Q: Which surface of the target does this nanobody cover?

A: The target is a C2 domain-containing protein from Protacanthopterygii. The modelled site lies mostly across its beta strands and extends onto neighbouring loops. All structures here, and all verdicts on whether binding rises, falls or holds, are computed rather than measured.

Q: These are the sequences, each numbered sequentially, with no antibody numbering scheme.

Target: MTSHTLSLGLLFIGALSLVHCDQYYGHVRVWGISATNLNGDILSQPDPYVKVWCGPAFGGMTSLLKNQANPTWPGEFNFLDIIHKSVLKLEVWDDDNGPDDRLGTCTTTIRKGTNIETCHLKKGILYYTYSYEKSSYDQDD

Starting nanobody: EVQLVESGGGVVQPGGSLRLSCAASGFTFSSYGMYWYRQAAGIERELIAYIDDDGNTFYVDSVKGRFTISRDNSENTMYLQMNSLRAEDTGLYYCARGFDPSSGFSRSVKSIAHWGQGTLVTVSS

In silico complex, binder last:
Amino acid sequence: MTSHTLSLGLLFIGALSLVHCDQYYGHVRVWGISATNLNGDILSQPDPYVKVWCGPAFGGMTSLLKNQANPTWPGEFNFLDIIHKSVLKLEVWDDDNGPDDRLGTCTTTIRKGTNIETCHLKKGILYYTYSYEKSSYDQDD
Amino acid sequence: EVQLVESGGGVVQPGGSLRLSCAASGFTFSSYGMYWYRQAAGIERELIAYIDDDGNTFYVDSVKGRFTISRDNSENTMYLQMNSLRAEDTGLYYCARGFDPSSGFSRSVKSIAHWGQGTLVTVSS
């Protein structure tokens, strides 16, 4: 049994490290989640919702929107104390009478500022916006 | 550990053809969508083609009809057939893989978890 656990020691190097201290933490805000054409060529329409993670943290899910291939989900997700270069993940799901189906997954490595993202799924396109702002304890500011 | 190794680059005249290969190891190849990127001198890497785990493909407009991406899951290998090559196709060609199996793609390099070392394609007379 091989476990390919990445060494997290380099990620925990603090401001007093012999390497330059480029690690910082911040607040990730995710909003503006919408999609188009989630049904593709199929006439039936999904009941879509979106789950959101940032790094190891689960941010929750959107409300369910019934019978919408072109949904716009209100609300936002907030993640505190997120280390830079963390991966933001959105999963698009279809609520079903049986087990829910995952319609697709979108990932990106976070970067500073406000970023508008586009992700092509097997059917349709997911759009979302996120921002990443350094923590107020960051010595660079 | 994930490894992606490109081969098949070389020098070719305009109008010519090349076939690039990407040998993959260290992960379940058949479960992942795969990418070809290229980088011309002084320019950021750009997506040129994508193939998902089911064999569905995407091409940017500049290569549609000239390039064909394919995969052979039994050989853990992805290919790029390049026909009707033009001078602007010159660059370093990278094989790439995302973070998650079998899902949507983004044009952003920030969606890429693993890169190959690249293979050079030069189109000149």

Each candidate is compared with the parent sequence, meaning the best design so far. What does S106F, in the binder's CDR3, do?

A: It is predicted to be damaging. A small hydroxyl side chain gives way to an aromatic ring, but neither the start nor this candidate has a reliable placement on the target, so contacts cannot explain the loss.

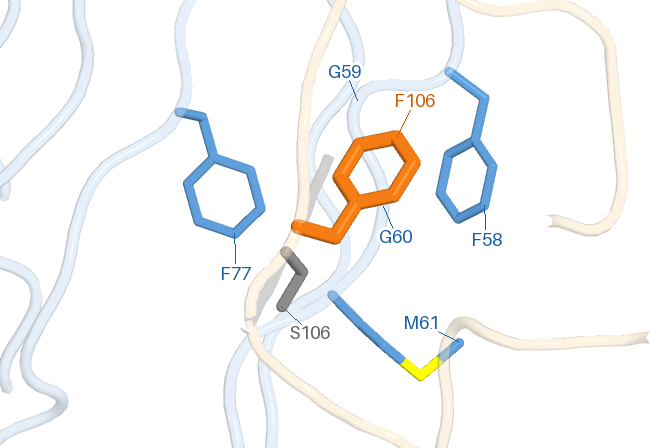
Binder S106F near target F58, M61 and F77, with the old binder laid onto the new pose, the old side chain gray, the new one orange and target residues blue. Dashes in these pictures mark polar contacts in a single prediction; a bond that most other predictions lack is treated as absent in the text.

Q: What about D54W in CDR2?

A: This substitution is also predicted to be damaging. It trades a negative charge for a bulky indole, and the binding mode stays uncertain.

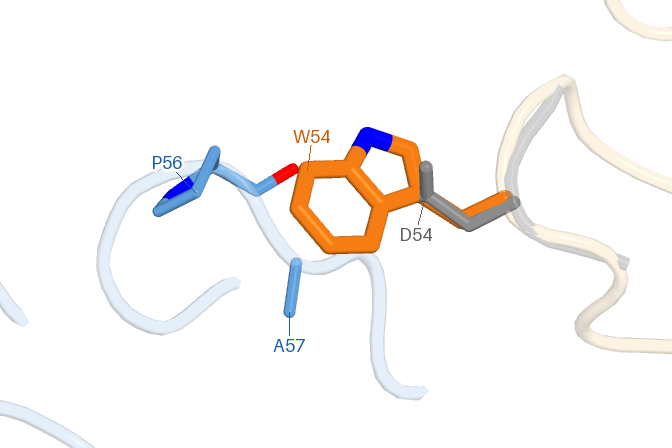
Binder D54W near target P56 and A57, with the old binder laid onto the new pose.

Q: And F105H in CDR3?

A: The prediction is that it is damaging. Histidine offers a smaller, more polar ring, but neither residue has dependable contacts to compare.

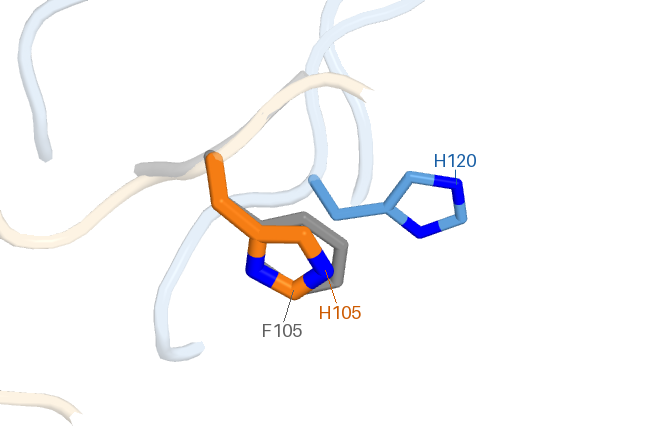
Binder F105H beside target H120.

Q: Next door, how does G104A fare?

A: Alanine is predicted to be damaging. Its methyl group may restrict a backbone that needs glycine's freedom, though no trustworthy pose supports that inference.

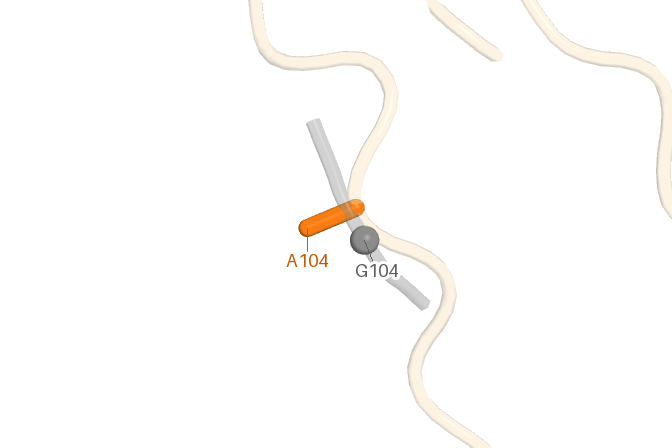
Binder G104A, with the old binder laid onto the new pose and no target residue close enough to draw.

Q: Suppose D52E in CDR2 comes with R107Q in CDR3?

A: Together they are predicted to be damaging. One lengthens an acidic side chain and the other removes a positive charge. Their effects cannot be separated, and the interface remains unresolved.

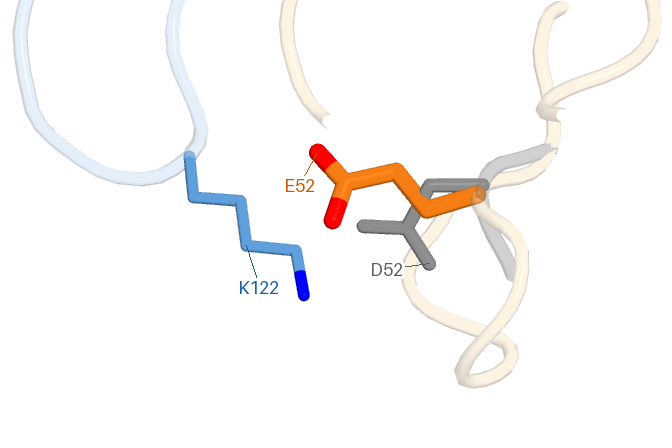
Binder D52E beside target K122.

Q: What happens with D100N and G104R, both in CDR3?

A: This pair is expected to be damaging. The loop becomes more positive and loses a flexible glycine, but with no settled pose the cause is unclear.

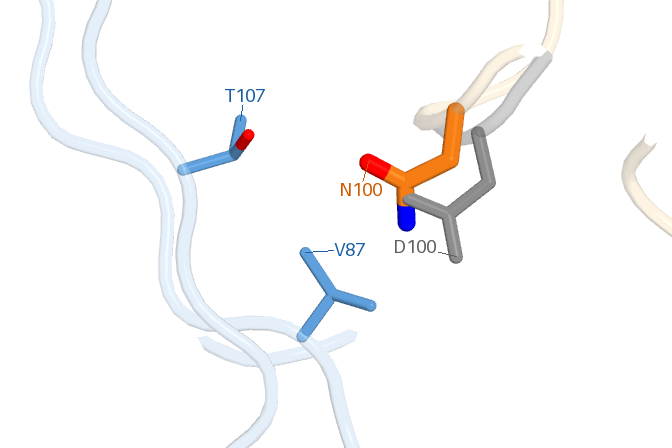
Binder D100N near target V87 and T107, with the old binder laid onto the new pose.

Q: How about F105V?

A: Valine is predicted to be damaging. It keeps the position hydrophobic with a short, branched side chain, and again yields no contacts firm enough to interpret.

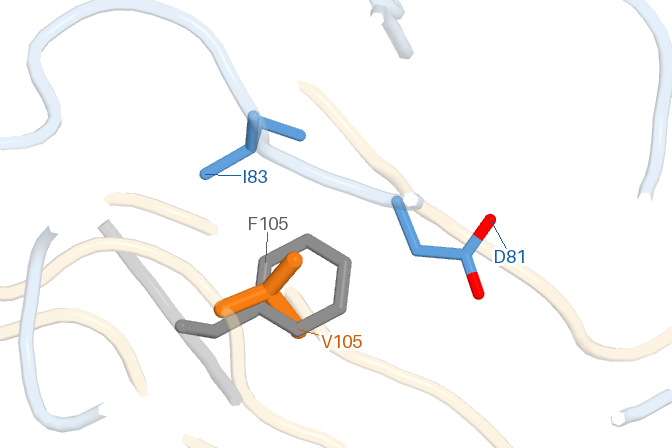
Binder F105V near target D81 and I83, with the old binder laid onto the new pose.

Q: And D54T in CDR2 with S103G in CDR3?

A: The combination comes out as damaging in the predictions. CDR2 loses a charge and CDR3 probably loosens, but where this candidate sits is too uncertain to blame either.

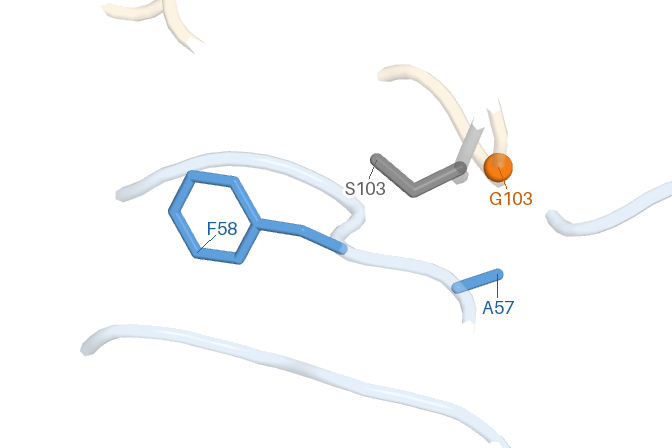
Binder S103G near target A57 and F58, with the old binder laid onto the new pose.

Q: What do D100K and F105N do together?

A: They are predicted to be damaging. CDR3 undergoes a charge reversal and swaps a ring for a small amide, with no credible interface to explain the result. The start remains the parent sequence.

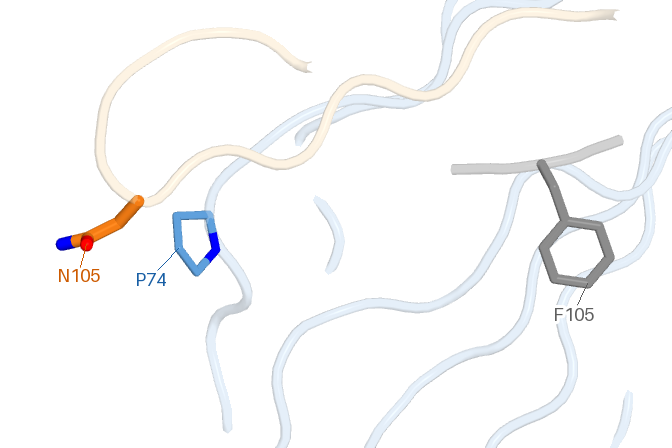
Binder F105N near target P74, with the old binder laid onto the new pose.

Q: How does F105W fare?

A: It is predicted to be strongly advantageous, and this candidate becomes the parent sequence. Where phenylalanine leaves the placement uncertain, binder W105 rests against target H120, and their backbones share a hydrogen bond.

That bond needs no particular side chain, so the likely explanation is that the broad indole supplies enough packing to hold the loop in register. Phenylalanine, histidine and valine all offer less surface, which suggests that being aromatic or hydrophobic is not sufficient.

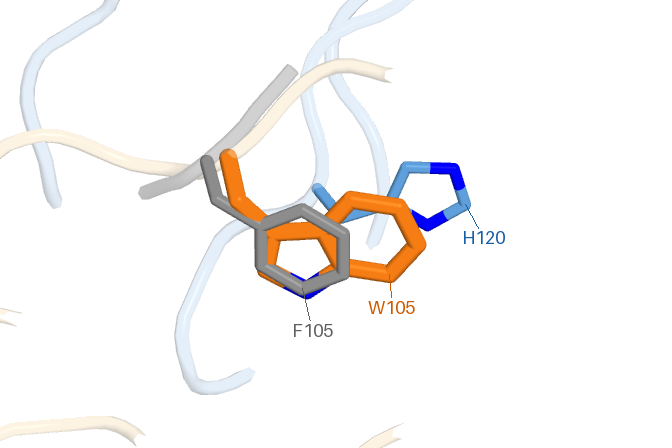
Binder F105W beside target H120.

Q: From there, what does W105T do?

A: Threonine is predicted to be severely damaging. The indole that lies against target H120 is gone, and the binder no longer has a well-defined pose. This fits the idea that the position needs a large, flat side chain. W105 stays.

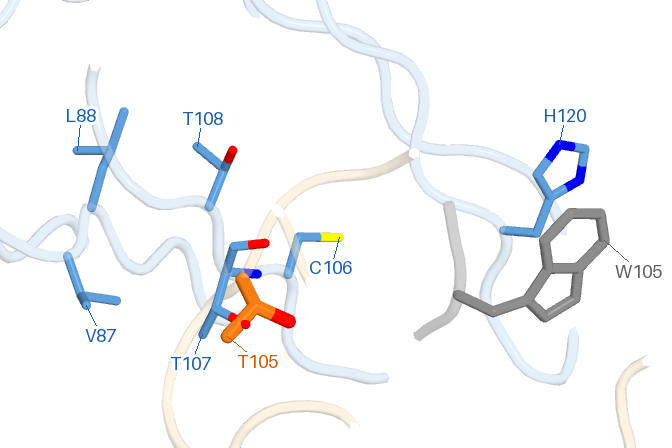
Binder W105T, with the variant laid onto the earlier design's pose, near target V87, L88, C106, T107, T108 and H120.

Q: Farther along CDR3, what about K110S with I112M?

A: The pair is predicted to be tolerated, with about the same standing as the parent sequence, which is kept. Like the lysine, binder S110 lies against target T109 and hydrogen bonds to it through its own backbone. It also adds a hydrogen bond to target R111. Neither isoleucine nor methionine at binder position 112 touches the target consistently, so the contacts do not explain why the added bond brings no gain.

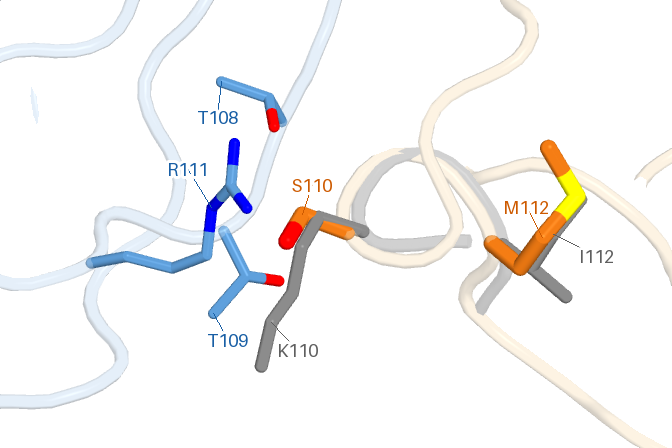
Binder K110S and I112M with target T108, T109 and R111.

Q: And D53Y in CDR2 with S102I in CDR3?

A: These are predicted to be highly damaging. In the parent sequence, binder D53 forms a salt bridge with target K122, while binder S102 only grazes target R102, G104 and T105. With both replaced, the placement becomes unreliable. Losing the charge pair is a plausible cause, but isoleucine could also crowd the interface, and neither substitution is isolated.

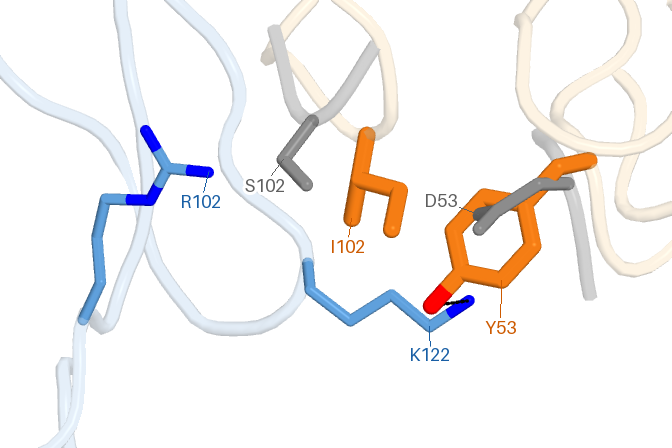
Binder D53Y and S102I with target R102 and K122.

Q: What does K110S do alone?

A: By itself it is predicted to be advantageous, and it joins W105 in the parent sequence. Binder S110 gives up lysine's packing against target T109 but keeps the backbone hydrogen bonds to it and gains a bond to target R111. Elsewhere, binder S102 picks up a hydrogen bond to target T105.

A neutral polar residue plausibly suits the neighbourhood of an arginine better than another positive charge does. The comparison also suggests that I112M cancels this benefit in the earlier pair, perhaps by altering the loop's shape.

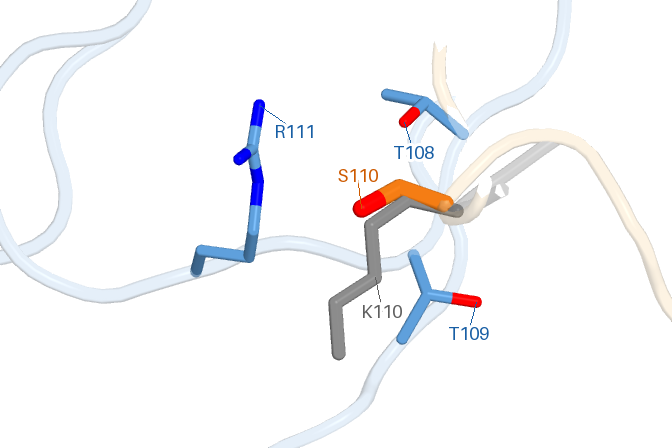
Binder K110S with target T108, T109 and R111.

Q: What about S110N together with S111Y?

A: This candidate is predicted to be advantageous, and both substitutions carry forward. Binder N110 keeps the backbone pairing with target T109, and its other backbone hydrogen bond now goes to target T108. It leans against target R111 instead of hydrogen bonding to it.

At binder position 111, serine's hydrogen bond to the backbone of target T107 gives way to broader contact. The tyrosine spreads over target T107, T108, E117 and C119, and hydrogen bonds to target E117 and Y128.

Elsewhere, binder F99 gains contact with target T108, and binder D100 a hydrogen bond to target T107. Binder D52 loses its salt bridge to target K122, and binder S102 its bond to target T105. A ring tipped with a hydroxyl seems well suited to this partly polar strand surface, but the gain can only be assigned to the pair.

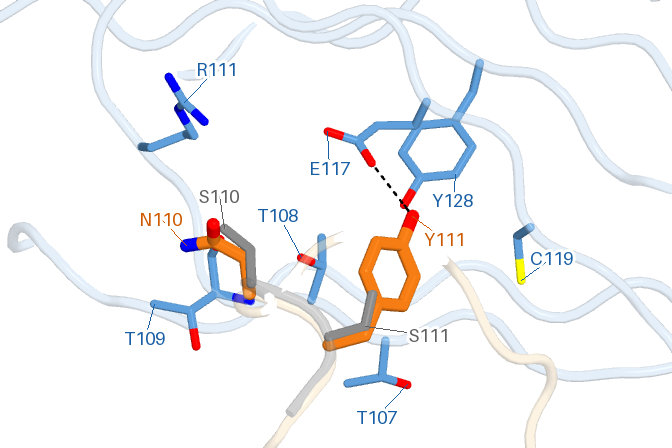
Binder S110N and S111Y with target T107, T108, T109, R111, E117, C119 and Y128.

Q: Which candidate ranks highest overall?

A: The one carrying F105W, K110N and S111Y relative to the start. Its predicted binding is far better than the start's, and its interface is modelled with confidence.

Its sequence is: EVQLVESGGGVVQPGGSLRLSCAASGFTFSSYGMYWYRQAAGIERELIAYIDDDGNTFYVDSVKGRFTISRDNSENTMYLQMNSLRAEDTGLYYCARGFDPSSGWSRSVNYIAHWGQGTLVTVSS

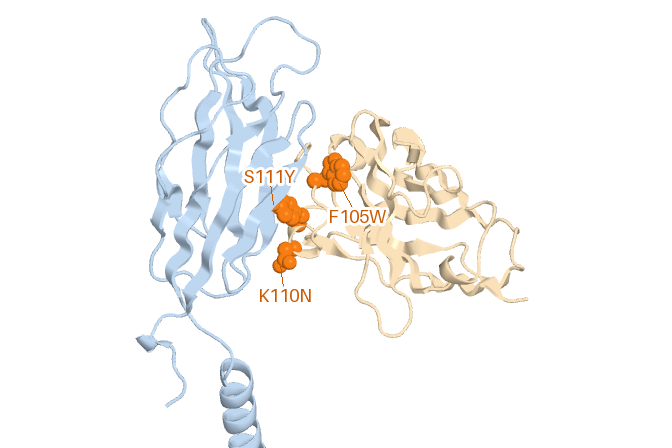
The whole final complex, with the target pale blue, the binder pale orange and the side chains that differ from the start as orange spheres.

Q: So what does this target want from a binder?

A: The predictions favor a CDR3 that hydrogen bonds to the target's backbone: binder G104 to target T105, binder W105 to target H120, binder S106 to target T118, and binder N110 to target T109. The clearest side-chain preference is tryptophan at binder position 105. A neutral polar residue is favored over lysine at 110, beside target R111, and the best combination seen is asparagine there with tyrosine at 111.

Binder F99 supplies an aromatic surface over target V87, T107 and T108, with binder D100 adding a polar contact to target T107. In CDR2, acidic side chains gather around target K122, where binder D53 and D54 form salt bridges and binder D52 lies alongside.

The predictions argue against smaller residues at binder position 105, alanine at 104, phenylalanine at 106 and probably methionine at 112. They also favor keeping the CDR2 aspartates, although that evidence comes from paired substitutions or uncertain poses.